# A nanobody against a bacterial YEATS domain protein

The target was a bacterial YEATS domain-containing protein. The site combined strands and loops, and presented acidic, aromatic and aliphatic side chains to the binder, a 124-residue nanobody.

Target sequence: MNLRLRNAWKYTGDDLWDWRVFLEDDGTGDLDEVEWVEYLLHPTFPQPRRIRKDRDSQFSLSTRGWGVFLIRAFAHTRDGEKIKLQHQLHLSYDPEEGETD

Starting nanobody: QVQLVESGGGLVQAGGSLRLSCAASRRASEFYVMAWFRQAPGKEREFVAKIAALEGRTTYGDSVKGRFTISRDNAEYLVYLQMDSLKPEDTAVYYCAARGGFGLPGGSREYAYWGQGTQVTVSS

A model of the two together, with the target as the first chain:
Amino acid sequence: MNLRLRNAWKYTGDDLWDWRVFLEDDGTGDLDEVEWVEYLLHPTFPQPRRIRKDRDSQFSLSTRGWGVFLIRAFAHTRDGEKIKLQHQLHLSYDPEEGETD
Amino acid sequence: QVQLVESGGGLVQAGGSLRLSCAASRRASEFYVMAWFRQAPGKEREFVAKIAALEGRTTYGDSVKGRFTISRDNAEYLVYLQMDSLKPEDTAVYYCAARGGFGLPGGSREYAYWGQGTQVTVSS
Repeated sequence: MNLRLRNAWKYTGDDLWDWRVFLEDDGTGDLDEVEWVEYLLHPTFPQPRRIRKDRDSQFSLSTRGWGVFLIRAFAHTRDGEKIKLQHQLHLSYDPEEGETD
Repeated sequence: QVQLVESGGGLVQAGGSLRLSCAASRRASEFYVMAWFRQAPGKEREFVAKIAALEGRTTYGDSVKGRFTISRDNAEYLVYLQMDSLKPEDTAVYYCAARGGFGLPGGSREYAYWGQGTQVTVSS
């Protein structure tokens, strides 16, 4: 199964970013086999376990922050598998870079 | 929860130097925007300096630019304020602060965690 996490971000000034993490299948269609995603954020976030079920957004989680960390997630498939995923969150002060990840 | 403990305050002559330290209980210095504020008697709390989590970008209050330097040592979980060319007007209680996590009302950039402060007294 070809699944991975990616992130996009936007710098909003004052050392603060809006960012999102989402699931990608690189065109294989494997996103259609995912029922829901469980994200595990850094402990400094309130409610660091976040559930997303919106396939149309690629199970996107949008939030704000000022530091980077290893994002962990589990993709729960329609046939009952639990797939572990990890992604090193990337943020930058360069406004042109945020749209490419 | 993040706990912050300042140290290094004291009495110093004008023109002298002093280094303040802020110890964080949770490796917060690496993952938080960390800052120093100060409050003199009868005055409002004043921003002194901050250091960003990403890339260590620094920002200074106008009254301390060129004299004070904020830095951090991630290996020891410390944030420093090096204060040079001290003036009597720098006399204050100095506070270490860190921004809170996501979920502050209104997406606030306010500092959620504060130390108890350390007194700096600059004699003329």

Residues are numbered sequentially along each chain, without an antibody numbering scheme. Every structure and binding effect here was a computed estimate, and none was measured.

At the start, the nanobody's Lys50 in CDR2 and Arg99 and Arg109 in CDR3 formed salt bridges at the target's Asp14 and Asp15. Its Leu54 lay against the target's Trp17, Val68, Leu91 and Tyr93, while several binder residues met the target's Trp66. Each candidate carried mutations in the nanobody and was compared with the working design, the best so far.

## Lys50 to Asn

Changing Lys50 to Asn was predicted to diminish binding. This CDR2 lysine had paired with both target aspartates, Asp14 and Asp15, and without it the model found no reliable pose. A short, neutral asparagine presumably could not replace that charge.

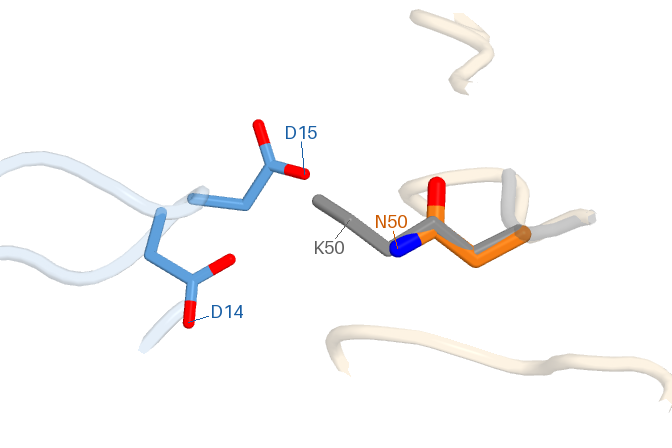
Lys50 to Asn beside Asp14 and Asp15, with the old side chain gray, the new one orange and target residues blue. The close-ups each come from a single predicted structure, whose polar contacts are dashed; a bond that most other predictions lack is treated as absent in the text.

## Arg99 to Trp, Gly101 to His, Phe102 to Tyr, Gly107 to Asp

Together, these CDR3 mutations diminished predicted binding and left the pose uncertain. Arg99 had formed a salt bridge with the target's Asp14, and Phe102 had rested on its Phe45 and Arg64; the glycines had contributed little contact. Losing positive charge near an acidic patch may have hurt, but no mutation was isolated.

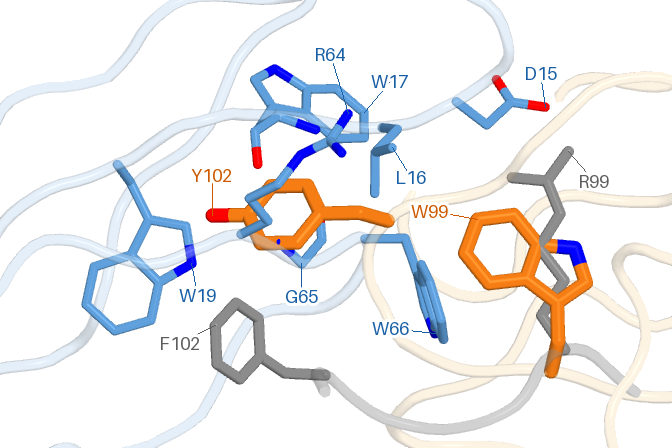
Arg99 to Trp and Phe102 to Tyr near target residues including Asp15, Arg64 and Trp66.

## Tyr32 to Asp, Arg99 to His, Phe102 to Tyr, Gly103 to Asn

This candidate was also predicted to diminish binding. It altered Tyr32 in CDR1, which had leaned on the target's Thr44, and again replaced Arg99 and Phe102. No dependable complex emerged to show which change mattered, and the starting nanobody remained the working design.

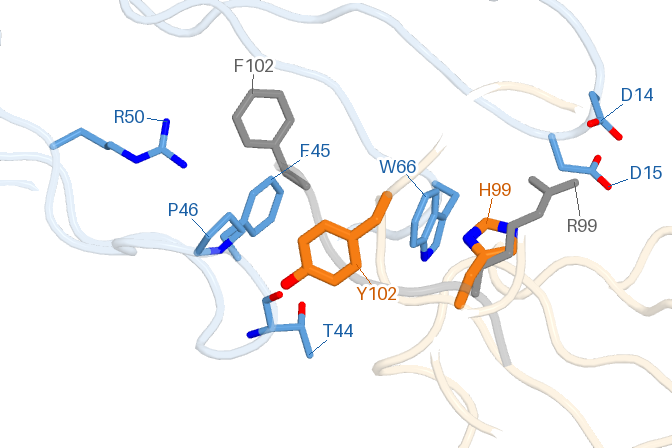
Arg99 to His and Phe102 to Tyr near the target's Asp14, Phe45 and Trp66.

## Tyr32 to Ala, Arg99 to Phe, Phe102 to Pro, Ala112 to Gln

These four mutations were predicted to boost binding, and all were carried forward. The pose shifted. Where Phe102 had met the target's Phe45 and Arg64, Pro102 nestled against His42, Phe45, Gly67 and Phe69 and made a backbone-to-backbone hydrogen bond with Trp66. The binder's Gly103 gained a backbone hydrogen bond to the target's Thr44.

Ala32, Phe99 and Leu104 all touched the target's Trp66, while Gln112 made no lasting contact. The nanobody gave up its Phe31 contacts and the Arg99 salt bridge. The reseated CDR3 plausibly outweighed those losses, although no single mutation could take the credit.

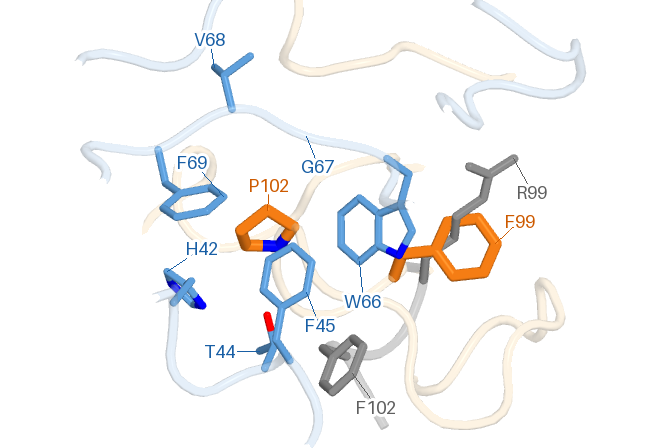
Arg99 to Phe and Phe102 to Pro among target residues including His42, Phe45, Trp66 and Phe69.

## Ala52 to Pro

With Ala52 changed to Pro, predicted binding diminished sharply and no convincing pose remained. Ala52 had only grazed the target's Asp15 and Tyr93, so lost contacts explained little. Proline may have distorted CDR2.

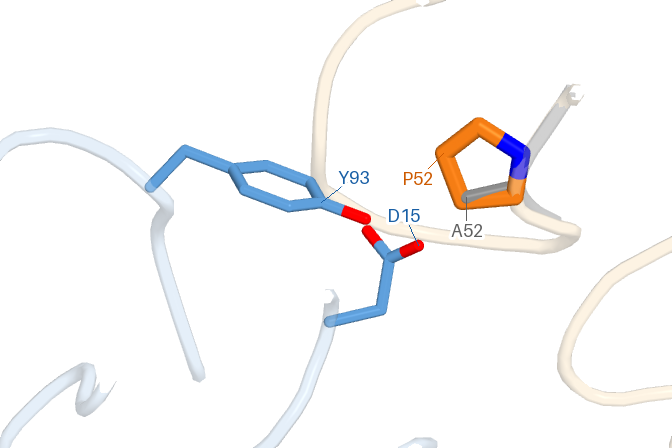
Ala52 to Pro near the target's Asp15 and Tyr93.

## Leu104 to Ile

Swapping Leu104 to Ile was predicted to diminish binding greatly. This CDR3 leucine had rested on the target's Trp66, and its isomer could not be placed reliably. Branching next to the backbone perhaps suited the loop poorly.

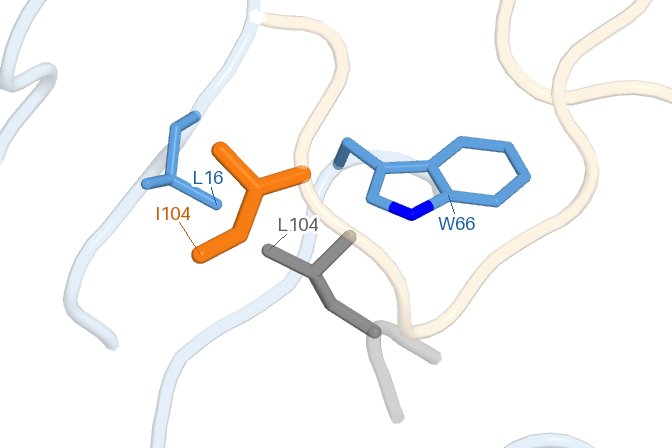
Leu104 to Ile beside the target's Leu16 and Trp66.

## Leu104 to Lys

Leu104 to Lys likewise diminished predicted binding steeply, with no settled pose. Despite the aspartates nearby, a flexible, charged side chain seemed a poor substitute for hydrophobic contact with the target's Trp66.

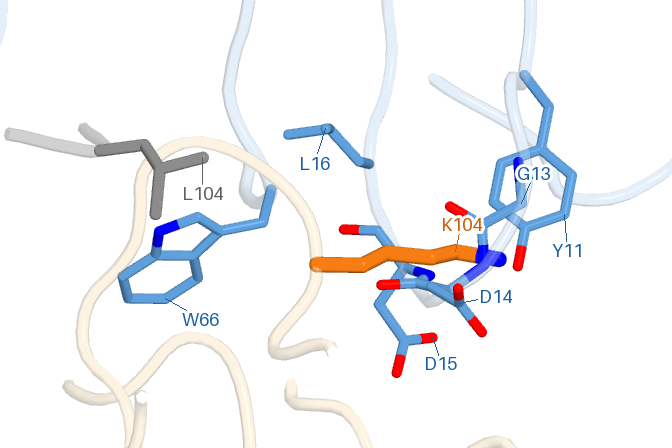
Leu104 to Lys near target residues including Asp14, Asp15 and Trp66.

## Glu55 to Gly, Phe99 to Arg, Pro102 to Phe, Arg109 to Glu

This combination was predicted to diminish binding severely, and its pose was unresolved. Glu55 had only brushed the target, and Phe99 had touched Trp66. The candidate also removed the well-packed Pro102 and turned Arg109, a salt-bridge partner of the target's Asp14, into a like charge. Either could have been costly, but the four effects were inseparable.

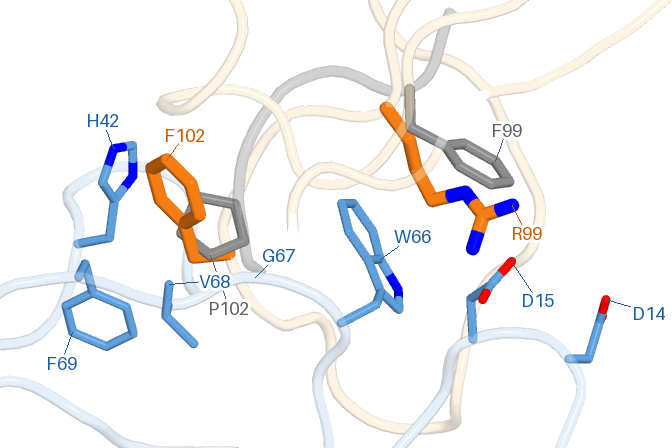
Phe99 to Arg and Pro102 to Phe near the target's Asp14, Asp15, His42 and Trp66.

## Val33 to Gly, Leu54 to Met, Gly101 to Ala, Glu110 to Asp

Predicted binding diminished markedly with this set, which yielded no trustworthy complex. Val33 had touched the target's Asp15, and Leu54 its hydrophobic patch, whereas the other two positions made little or no contact. Disturbed packing was a possible cause.

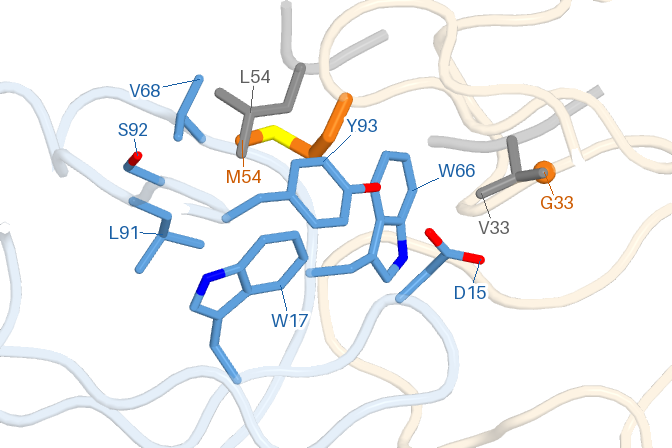
Val33 to Gly and Leu54 to Met near the target's Asp15, Trp17, Leu91 and Tyr93.

## Pro102 to Met

Mutating Pro102 to Met was predicted to diminish binding. Methionine kept the contacts with the target's His42, Gly67 and Phe69 and the backbone bond to Trp66, and added a hydrogen bond to Thr44, but lost Phe45. Proline's compact, rigid ring probably fitted better, so it stayed.

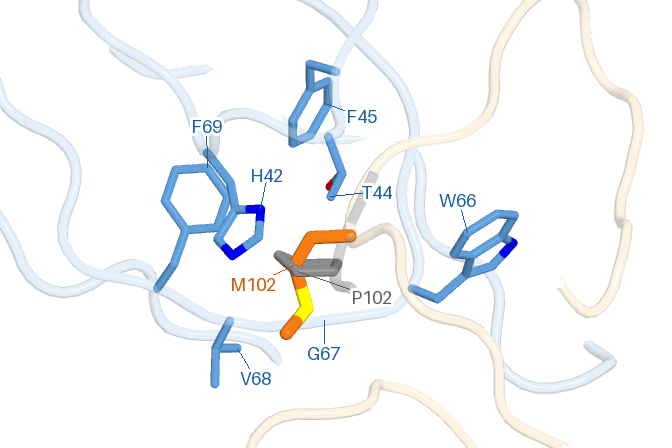
Pro102 to Met among the target's His42, Thr44, Phe45 and Phe69.

## Leu54 to Ala

Trimming Leu54 to Ala diminished predicted binding drastically, leaving no credible pose. A methyl group could hardly span the target's Trp17, Val68, Leu91 and Tyr93, which suggested that leucine anchored CDR2.

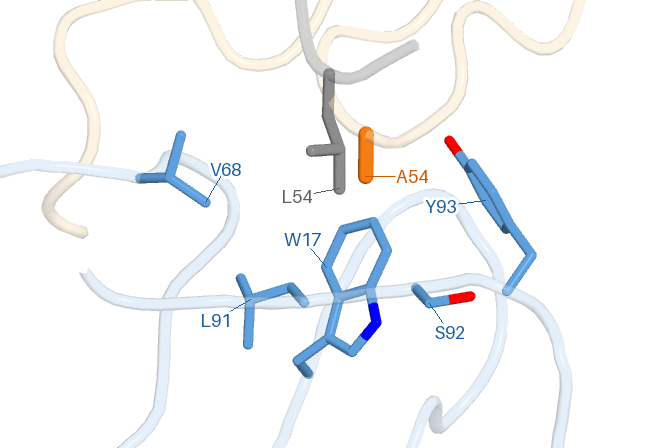
Leu54 to Ala facing the target's Trp17, Val68, Leu91 and Tyr93.

## Val33 to Pro

Val33 to Pro was predicted to diminish binding heavily, again without a clear pose. Valine had sat against the target's Asp15. Proline lacks a backbone amide hydrogen and may also have unsettled the end of CDR1.

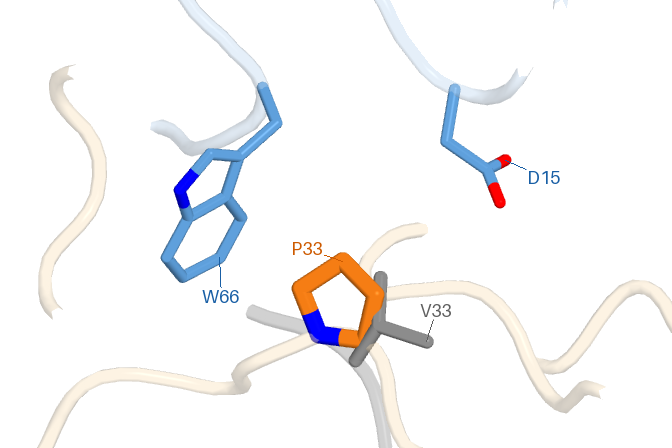
Val33 to Pro near the target's Asp15 and Trp66.

## Leu104 to Tyr

Changing Leu104 to Tyr was predicted to boost binding, and this became the working design. Leucine had packed only against the target's Trp66, while tyrosine reached Leu16 and Arg64 as well. Its broad ring apparently covered a surface that leucine, isoleucine and lysine suited less well.

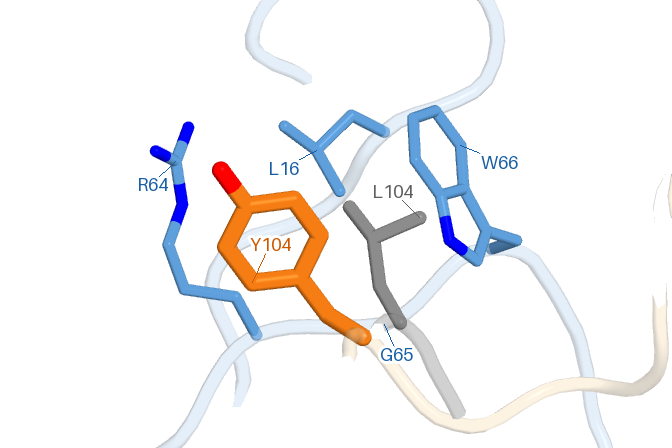
Leu104 to Tyr beside the target's Leu16, Arg64 and Trp66.

## Gly103 to Phe

Gly103 to Phe diminished predicted binding. The new ring lay against the target's Thr44, Phe45 and Pro46, but the backbone hydrogen bond to Thr44 disappeared, and the binder's Phe99 and Tyr104 both came off Trp66. The added bulk seemed to displace CDR3, so glycine was kept.

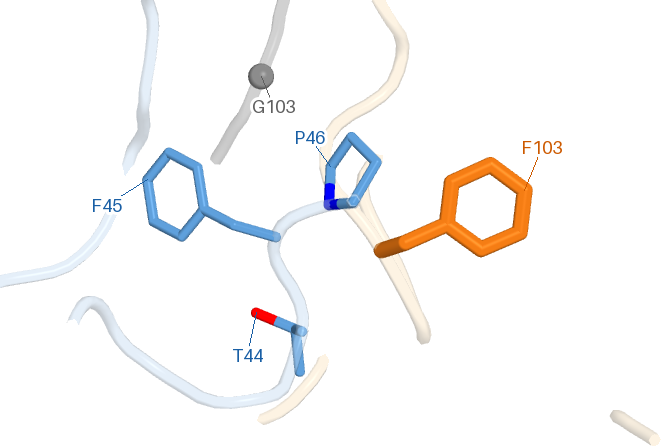
Gly103 to Phe against the target's Thr44, Phe45 and Pro46.

## Phe99 to Arg

Returning Phe99 to Arg was predicted to boost binding strongly, and the mutation was adopted. Like phenylalanine, arginine lay against the target's Trp66, but it also hydrogen-bonded to the backbone of Asp14 and Asp15. The binder's Gln112 now reached Trp66 too. Arginine's long stem and polar tip appeared to serve both surfaces at once. In hindsight, Phe99 had probably been carried by its companion mutations.

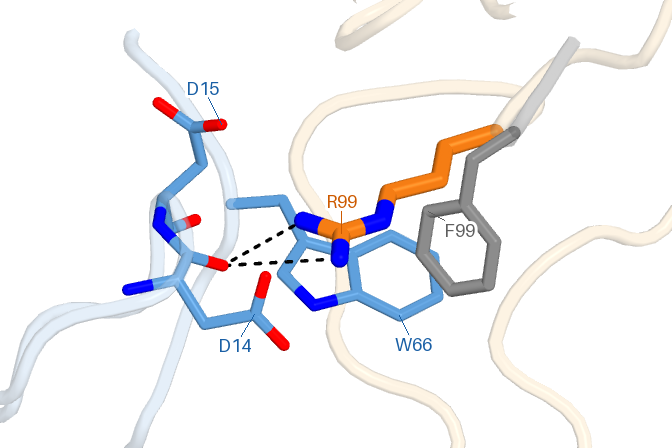
Phe99 to Arg beside the target's Asp14, Asp15 and Trp66.

## Pro102 to Ser

Predicted binding diminished dramatically when Pro102 was changed to Ser. Serine held none of proline's contacts, and the pose moved. The binder's Arg99 gained a salt bridge with the target's Asp15 but left Trp66, and Tyr104 lost Leu16. A small polar residue apparently could not hold the loop in place.

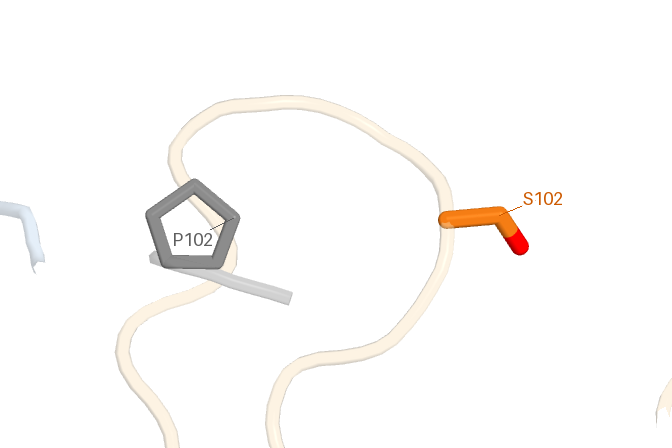
Pro102 to Ser, with no target residue near enough to draw.

## Val33 to Lys, Arg57 to Asp, Pro102 to Leu, Pro105 to Tyr

These mutations were predicted to diminish binding greatly. In a shifted pose, Lys33 formed salt bridges with the target's Asp14 and Asp15, and Tyr105 met Thr44, Phe45 and Pro46 in place of Trp66. However, Asp57 brought a like charge near Asp15, Leu102 merely skimmed Thr44, and the binder's Arg99 and Gln112 left Trp66. The new contacts seemingly could not offset those losses, though no one mutation could be blamed.

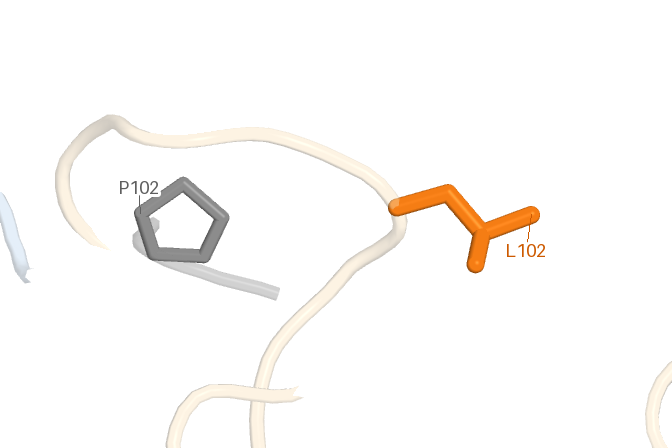
Pro102 to Leu, with no target residue near enough to draw.

## What the predictions favored

The best design was the one produced by Phe99 to Arg. It differed from the start by Tyr32 to Ala, Phe102 to Pro, Leu104 to Tyr and Ala112 to Gln, and was predicted to bind far better, with a confidently modelled interface.

Final nanobody: QVQLVESGGGLVQAGGSLRLSCAASRRASEFAVMAWFRQAPGKEREFVAKIAALEGRTTYGDSVKGRFTISRDNAEYLVYLQMDSLKPEDTAVYYCAARGGPGYPGGSREYQYWGQGTQVTVSS

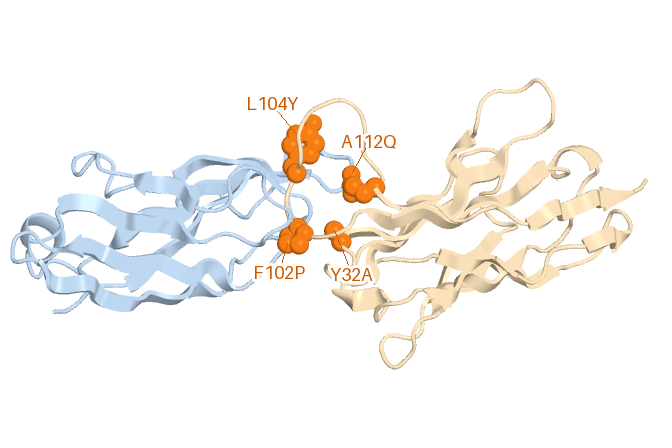
The final complex, with the target pale blue, the binder pale orange and side chains that differ from the start as orange spheres.

The predictions favored a binder that surrounded the target's Trp66. In CDR3, that meant proline at 102 against the target's His42, Phe45 and Phe69, glycine at 103 bonding to Thr44, and tyrosine at 104 spanning Leu16, Arg64 and Trp66. The target's Asp14 and Asp15 were best met by the binder's Arg99 and Lys50, and its hydrophobic patch around Trp17 and Tyr93 by Leu54.

The predictions argued against proline at binder positions 33 or 52, replacing Lys50 or Pro102, shrinking Leu54, bulk at 103, and isoleucine or lysine at 104. Extra contacts did not help when they came at the expense of CDR3's hold on the target's Trp66.